# Editing a minibinder against the lyase DddL

The target was DddL, a bacterial enzyme that cleaves dimethylsulfoniopropionate. Its site was a mostly helical surface, formed largely by the N-terminal part of the chain.

The target sequence: MSTLAEHIDWHYLLRELWQAYRFGSAGGSKPIRAHLKDVRNRLNAEMLAHPNVLELEPQRLPVTDWLGRALDQGTQAPTASLIRSVARIAPALSWRYGYDKVPRGLRNKYAFAEIMGPSGPVVSERLILGLVLLAPTCTYPSHAHDGITESYLCLSGTLSENDVGVYAPGSLLYNPPNHMHRITTGDFEPVLLAYAWTGDRDKLVRQKMDFKRKQ

The starting binder, 68 residues long: MSREDLSPETQALVRRAEELLDELERQAERDEDPESMRAMVQWLRERLATMVRKGQVERYVRYLERLV

Computed backbone of the complex, before any changes:
């Protein structure tokens, strides 16, 4: 069974994510700074534990036709080094909807690809990291997470959250537990986000199982 | 793996990587979050042997230089 130590491009990607969570907090509120520190600490601990890496079957979905543009756009952004790390592992990504049934209107507009979590590829029950890819002209429906703190790091494109702010590459969006949030994209560019979830182990593991029960 | 089994060029890269890691560790003591930074440096230091075994030391040195 291979571990993270044998997967050079995966551990570079994780280090880039760690770095991004070091720098996004200038002027941020105390809860946001605490969240960034929590993600960094969990990521350090998980990497030092020499986690297993699962070889998931690569999976593409209609939205992934936008991935090349999103990565190319991202090379002009402050997070370009992280974008290059994503590009190196992009062929191995397994893109999924996260639901058994996809809401009408979203089938061609979004997907997730996990990087770290209970289902892998980098196995962890203490931190979930991944990517979200959104097509232009996309509204990802309002939702909230019980017991989960979520952040998005914009890597490419621009988006709004709850029709209030506009976020560009390098920006971090912070969603505390039970905060309802909806994401919209503009008309011309795809959006690539990294996401991080923190919370109690039971909450993180249950998120994996909840996807199966919503058939 | 013993260091003396490495080519002189690779030994020099390993020494350079160790110098960069020592500098990062000094920076960690002055960081806003020293404990987290030290853990990151510990992880990077532990990976050096893997980078040597996989023939990736030169790339790793360039990566560490970006961090310093």
């Amino acid at each position: 069974m291979s571990t993270l130590a044998e997967h050079i491009d995966w551990h570079y990607l994780l280090r880039e994510l760690w770095q991004a969570y070091r720098f996004g907090s200038a002027g941020g509120s105390k809860p946001i700074r605490a969240h960034l520190k929590d993600v960094r600490n969990r990521l350090n601990a998980e990497m030092l534990a020499h986690p297993n890496v699962l070889e998931l079957e690569p999976q593409r979905l209609p939205v992934t036709d936008w991935l090349g543009r999103a990565l190319d756009q991202g090379t002009q952004a402050p997070t370009a080094s992280l974008i290059r790390s994503v590009a190196r592992i992009a062929p191995a990504l397994s893109w999924r909807y996260g639901y058994d049934k996809v809401p009408r209107g979203l089938r061609n507009k979004y997907a997730f690809a996990e990087i770290m979590g209970p289902s892998g590829p980098v196995v962890s029950e203490r931190l979930i990291l991944g990517l979200v890819l959104l097509a232009p002209t996309c509204t990802y429906p309002s939702h909230a997470h019980d017991g989960i703190t979520e952040s998005y790091l914009c890597l490419s494109g621009t988006l709004s959250e709850n029709d209030v702010g506009v976020y560009a590459p390098g920006s971090l969006l912070y969603n505390p537990p039970n905060h309802m949030h909806r994401i919209t994209t503009g008309d011309f560019e795809p959006v690539l986000l990294a996401y991080a979830w923190t919370g109690d182990r039971d909450k993180l593991v249950r998120q994996k199982m909840d996807f199966k029960r919503k058939q | 793996m013993s260091r003396e089994d490495l080519s002189p060029e690779t030994q020099a890269l390993v020494r350079r990587a160790e110098e960069l890691l020592d500098e990062l560790e000094r920076q960690a003591e002055r960081d806003e979050d020293p404990e987290s930074m030290r853990a990151m440096v510990q992880w990077l230091r532990e990976r050096l042997a893997t980078m040597v075994r996989k023939g990736q030391v030169e790339r790793y040195v360039r990566y560490l230089e970006r961090l310093v």

The binder faced the site with its second and third helices and the loop before helix 2. Every structure and outcome here was computed rather than measured, so any of them may be mistaken. Each design was built on and compared with the best one so far, the parent sequence.

## 1. Asp31Gly and Arg53Lys

We begin with two binder residues that formed salt bridges: Asp31, in the loop, with target Arg22, and Arg53, in helix 2, with target Glu6. Together, Asp31Gly and Arg53Lys were predicted to weaken binding greatly. No reliable pose emerged. Glycine removes a charge and loosens the backbone, while lysine shortens a positive side chain; either could have contributed.

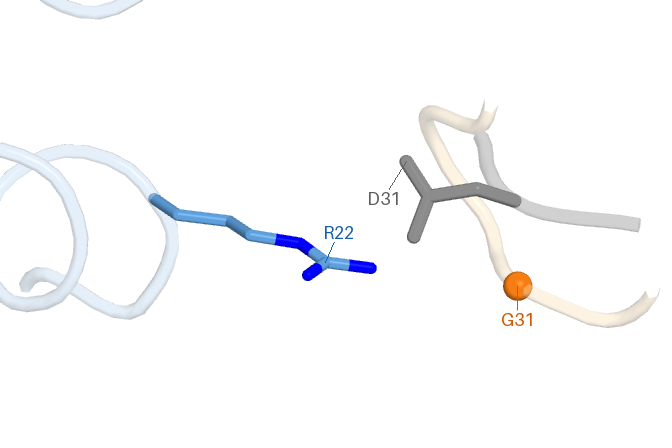
Asp31Gly beside target Arg22, with the old side chain in gray, the new residue in orange and the target in blue. In every panel, a dashed line is a polar contact in that particular model; the text goes by what most predictions agree on, which may be fewer bonds.

## 2. Asp33Pro and Arg66His

The binder's loop residue Asp33 paired with target Lys37 and Arg40, while Arg66, in helix 3, paired with target Glu16 and hydrogen-bonded to Ser81. Asp33Pro with Arg66His was expected to hurt badly. The binder could not be placed with confidence, perhaps because charges had been removed from two separate parts of the interface.

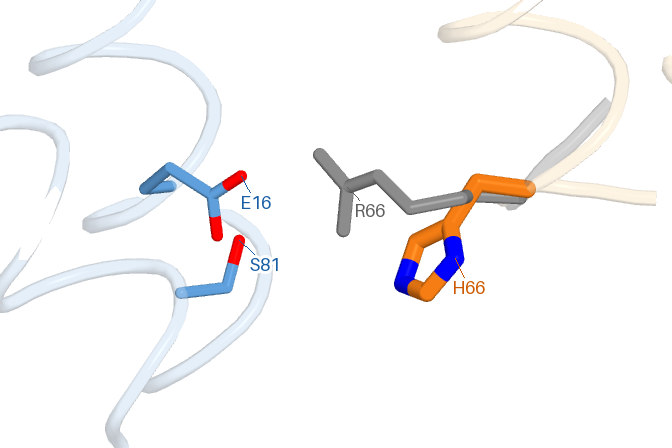
Arg66His near target Glu16 and Ser81, overlaid on the parent's pose.

## 3. Ser36Met

Ser36, in binder helix 2, hydrogen-bonded to target Asn41 and Asn44. Ser36Met was computed to be highly unfavorable. It gave no trustworthy complex to inspect, but methionine lacks serine's hydroxyl and may have been too long for this close, polar contact.

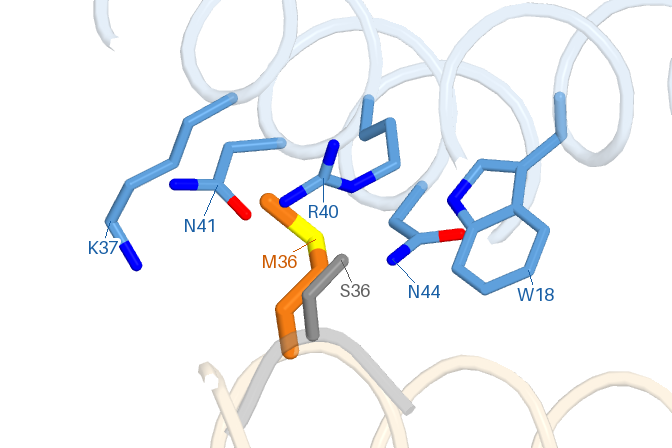
Ser36Met among target Trp18, Arg40, Asn41 and Asn44, overlaid on the parent's pose.

## 4. Glu46Asp

Glu46Asp shortened an acidic side chain in binder helix 2 that only grazed target Leu48 and His50. This design far outperformed the parent sequence in silico and took its place.

Asp46 itself held no consistent contact. Elsewhere, binder Glu32, Arg47 and Tyr63 gained packing against target Phe23, Ala5 and Arg15, respectively, while some polar contacts disappeared. The binder may have settled differently, but the local contacts did not explain so large a gain.

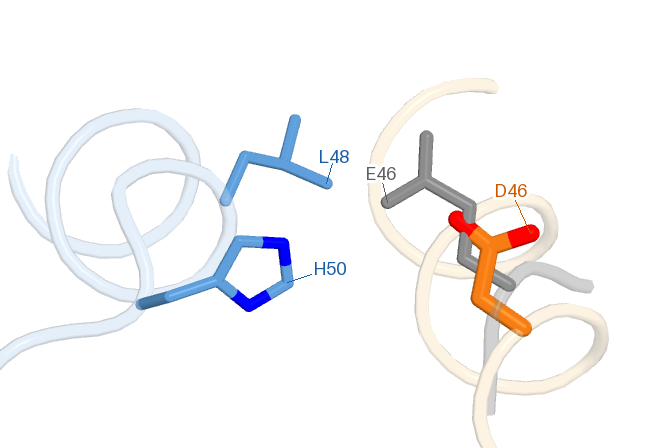
Glu46Asp beside target Leu48 and His50.

## 5. Met37Phe and Tyr63Gln

Binder Met37, in helix 2, rested on target Trp18. Tyr63, in helix 3, lay against target Tyr12 and Arg15 and hydrogen-bonded to Glu16. Met37Phe plus Tyr63Gln was expected to reduce affinity sharply.

The phenylalanine met target Arg22 instead of Trp18. The glutamine kept the tyrosine's packing partners but hydrogen-bonded to Arg15. The cost could have come from adding one ring or from removing the other.

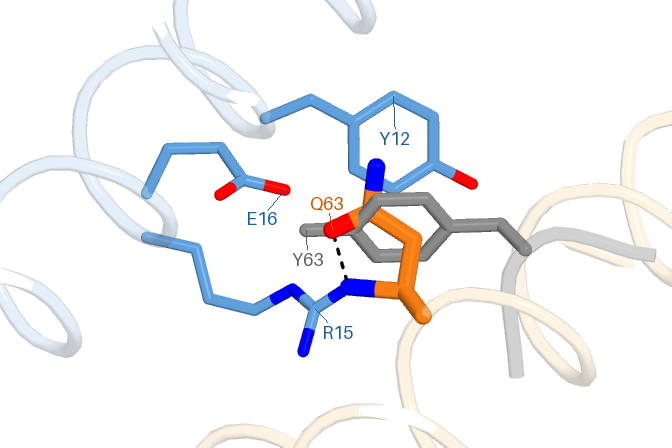
Tyr63Gln with target Tyr12, Arg15 and Glu16.

## 6. Tyr60Gln

Tyr60, in binder helix 3, packed against target Tyr12. Tyr60Gln was predicted to weaken binding. Glutamine hydrogen-bonded to Tyr12 instead, which apparently did not repay the lost aromatic packing, possibly because water competes for such bonds.

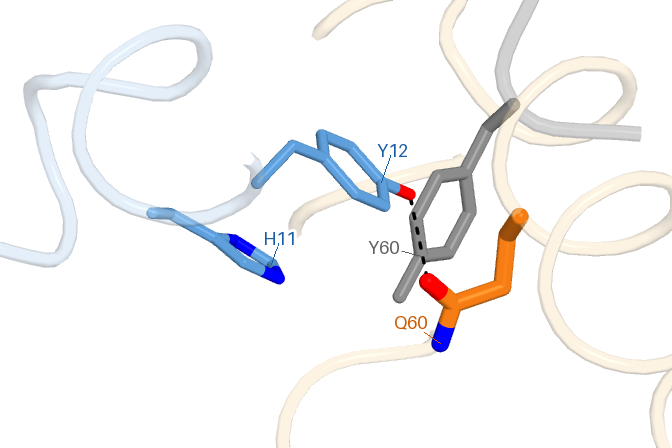
Tyr60Gln near target His11 and Tyr12.

## 7. Glu32Trp

Back in the binder's loop, Glu32 leaned on target Phe23. With Glu32Trp, the design underperformed severely in silico. Its position on the target became uncertain; the loop may have had no room for so large a ring system.

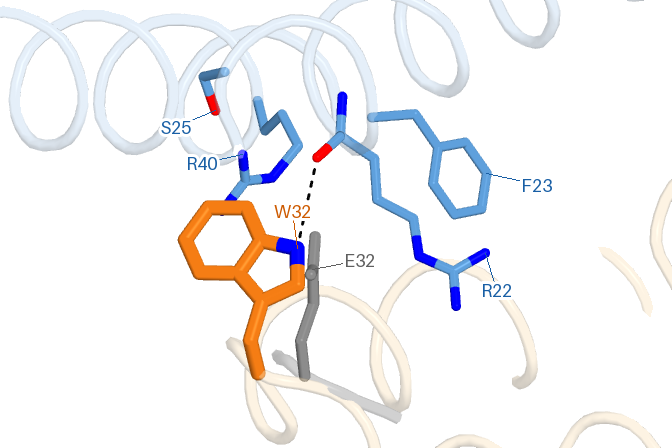
Glu32Trp with target Arg22, Phe23, Ser25 and Arg40.

## 8. Ser36Phe

In the current parent sequence, Ser36 hydrogen-bonded to target Trp18 and Asn44. Ser36Phe was expected to hurt greatly. No convincing pose remained. As with methionine, added bulk and the missing hydroxyl were plausible causes, even with an aromatic neighbor available.

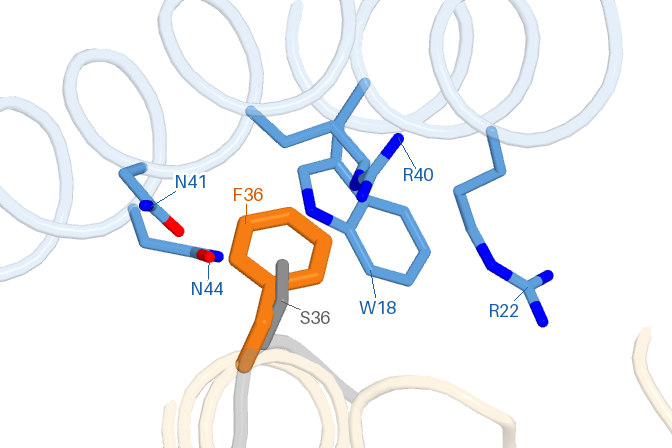
Ser36Phe near target Trp18, Asn41 and Asn44, overlaid on the parent's pose.

## 9. Tyr63Glu

Tyr63Glu put an acid in place of the binder ring that touched target Tyr12, Arg15 and Glu16. The edit was computed to be favorable and was carried forward alongside Glu46Asp.

Glu63 still packed against Tyr12 and now formed a salt bridge with Arg15, which probably outweighed repulsion from nearby Glu16. Binder Arg66 also regained its salt bridge to that target glutamate.

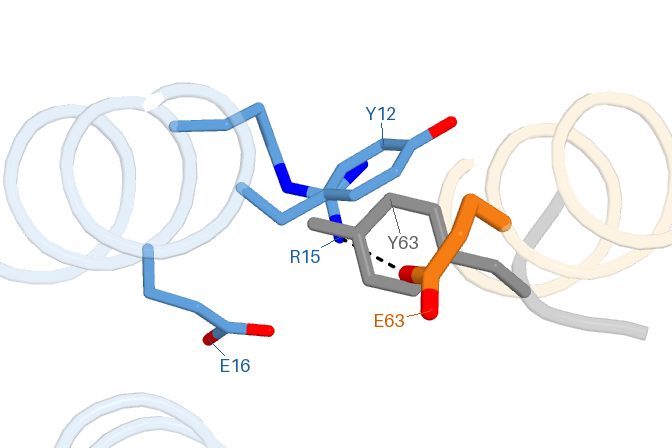
Tyr63Glu with target Tyr12, Arg15 and Glu16.

## 10. Arg47Leu and Lys54His

In binder helix 2, Arg47 hydrogen-bonded to the target backbone at Leu4 and Ala5 and lay against Ala5 and His11. Binder Lys54 touched target Ile8 and formed a salt bridge with Glu6. Arg47Leu with Lys54His left predicted binding about the same, and the pair was not kept.

Leucine preserved the packing without the hydrogen bonds, while histidine only brushed Glu6. Gains elsewhere, such as binder Met40 against target Arg15, may have offset the losses.

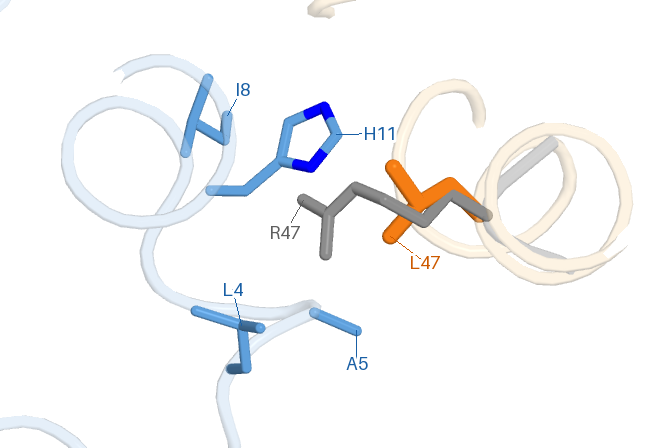
Arg47Leu among target Leu4, Ala5, Ile8 and His11.

## 11. Asp46Gln

By now, binder Asp46 rested against target His50. Asp46Gln was computed to be roughly neutral, so aspartate stayed. Glutamine made only glancing contact with target Leu48 and His50, suggesting that neither the charge nor the packing here was essential in this parent sequence.

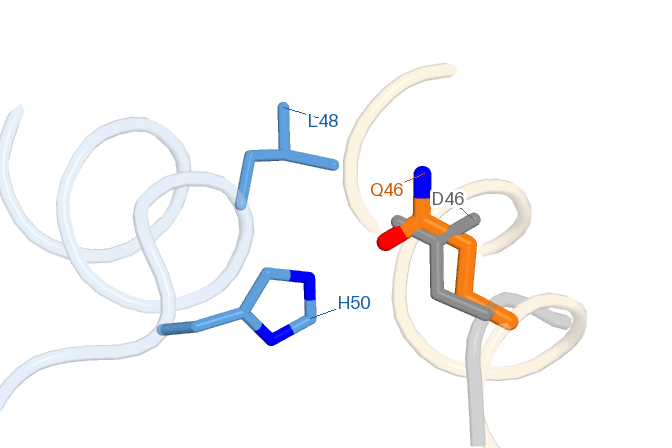
Asp46Gln beside target Leu48 and His50.

## 12. Ser36Trp

Ser36Trp replaced the binder serine that was once again hydrogen-bonded to target Asn41 and Asn44. It was expected to reduce affinity drastically. Like methionine and phenylalanine, tryptophan yielded no dependable pose, consistent with a tight, polar spot that excluded large hydrophobic groups.

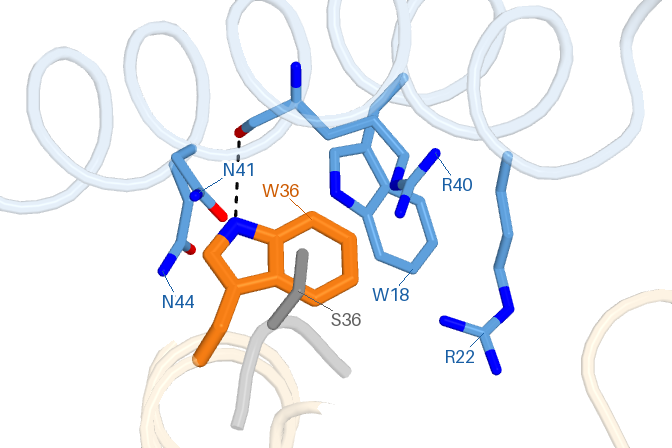
Ser36Trp near target Trp18, Asn41 and Asn44, overlaid on the parent's pose.

## 13. Leu44Glu and Arg47Leu

Leu44, in binder helix 2, scarcely reached target His11 and Arg15, while binder Arg47 contacted target Leu4, Ala5 and His11. Combining Leu44Glu with Arg47Leu was predicted to strengthen binding, and both edits entered the parent sequence.

Glu44 hydrogen-bonded to His11 and formed a salt bridge with Arg15, and Leu47 packed against Ala5 and His11. The new charge pair offered a likely explanation, although neither edit was tested alone.

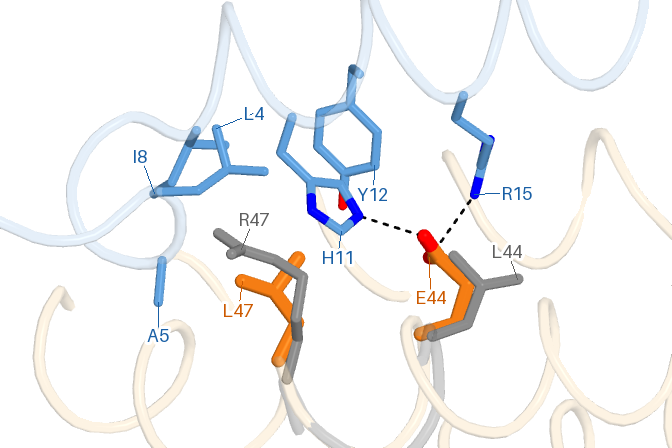
Leu44Glu and Arg47Leu with target Leu4, Ala5, His11 and Arg15.

## 14. Met51Leu

Met51, in binder helix 2, spanned target Ile8 and Tyr12. Met51Leu underperformed in silico. Leucine retained only Ile8, and binder Arg53 and Lys54 lost their salt bridges to target Glu6. The shorter, branched side chain probably could not match methionine's reach.

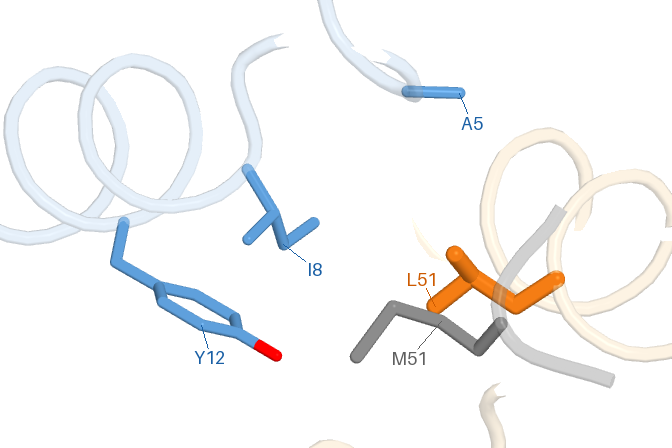
Met51Leu near target Ala5, Ile8 and Tyr12.

## 15. Glu63Lys and Leu67Glu

In binder helix 3, Glu63 touched target Tyr12 and paired with Arg15, and Leu67 lay against target Arg15 and Gln19. Glu63Lys with Leu67Glu was computed to be strongly unfavorable.

The lysine kept Tyr12 but lost the salt bridge and sat near the target's positive Arg88. The new glutamate hardly engaged the target. Both charge reversal and lost hydrophobic packing may have mattered.

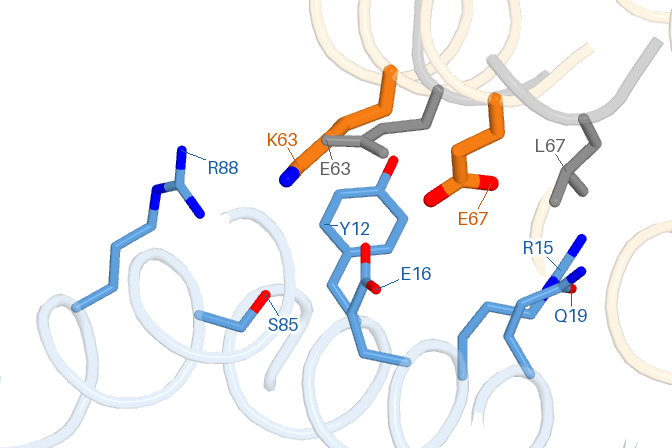
Glu63Lys and Leu67Glu with target Tyr12, Arg15, Gln19 and Arg88.

## 16. Glu32Leu

At this stage, the binder's loop residue Glu32 merely skimmed target Ser25. Glu32Leu was expected to make little difference and was not adopted. Leucine found no lasting partner. That tolerance suggested tryptophan's earlier problem was size more than lost charge, though the parent sequence had since changed.

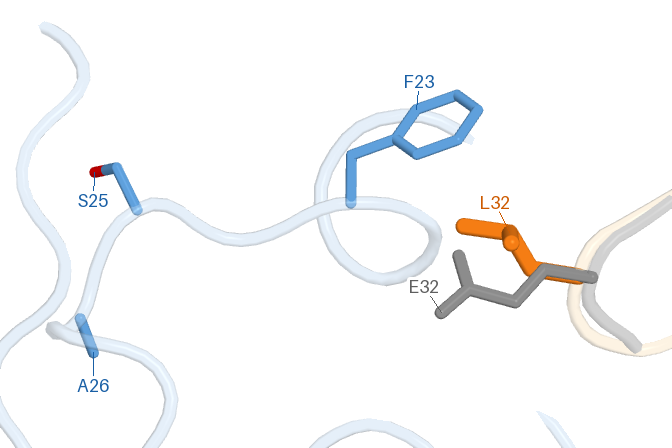
Glu32Leu near target Phe23, Ser25 and Ala26.

## 17. Gln42Arg and Arg59Gln

Gln42, in binder helix 2, packed against target Leu48. Arg59, in helix 3, paired with target Asp9 and touched Tyr12, close to the target's like-charged Arg88. Gln42Arg and Arg59Gln together were predicted to weaken binding.

Arg42 kept the Leu48 contact, whereas Gln59 lost Asp9 and barely reached Tyr12. The missing salt bridge was a plausible cause, but the two edits were not separated.

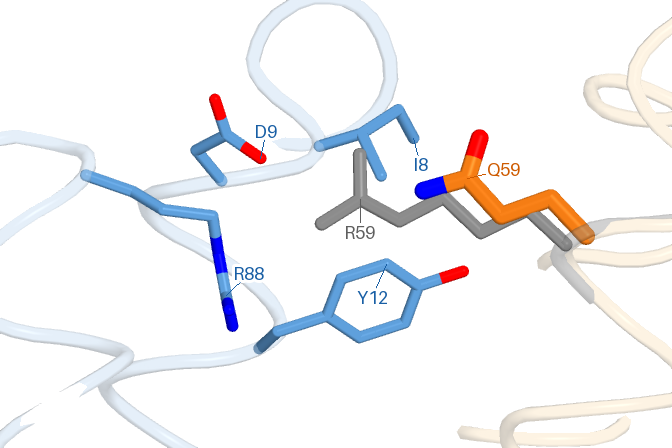
Arg59Gln with target Ile8, Asp9, Tyr12 and Arg88.

## What this target wants from a binder

Design 13 was the best overall. Carrying Leu44Glu, Glu46Asp, Arg47Leu and Tyr63Glu, it far outperformed the starting binder in silico and had a confidently modelled interface.

Its sequence: MSREDLSPETQALVRRAEELLDELERQAERDEDPESMRAMVQWERDLLATMVRKGQVERYVRELERLV

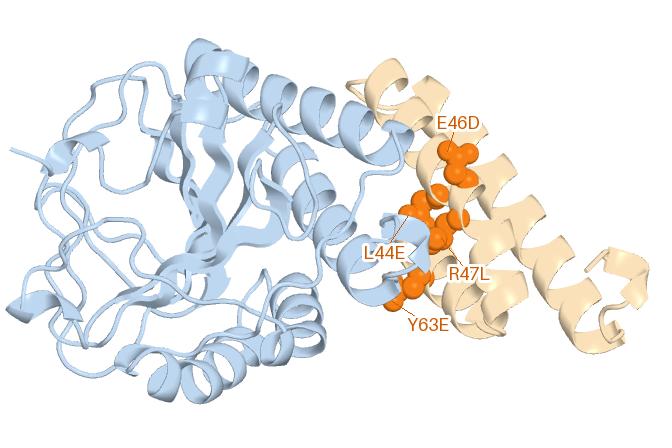
The final complex, with the target pale blue, the binder pale orange and side chains that differ from the start as orange spheres.

The predictions favored glutamates at binder positions 44 and 63, both paired with target Arg15, amid hydrophobic packing. Binder Met51 reached target Ile8 and Tyr12, Leu47 covered target Ala5 and His11, and Leu67 met target Arg15 and Gln19. Binder Trp43 lay across target His11, Arg15, Trp18, Met47 and Leu48, although it was never edited.

They also favored a small, polar serine at binder position 36, facing target Asn44, and tyrosine over glutamine at 60. At 46, aspartate beat glutamate for unclear reasons, and glutamine later did about as well. Salt bridges from binder Asp31, Asp33, Arg53, Arg59 and Arg66 looked worth keeping, though that evidence came only from paired edits.

Finally, the predictions argued against large hydrophobic side chains at binder position 36, tryptophan at 32, leucine at 51, and the combination of lysine at 63 with glutamate at 67.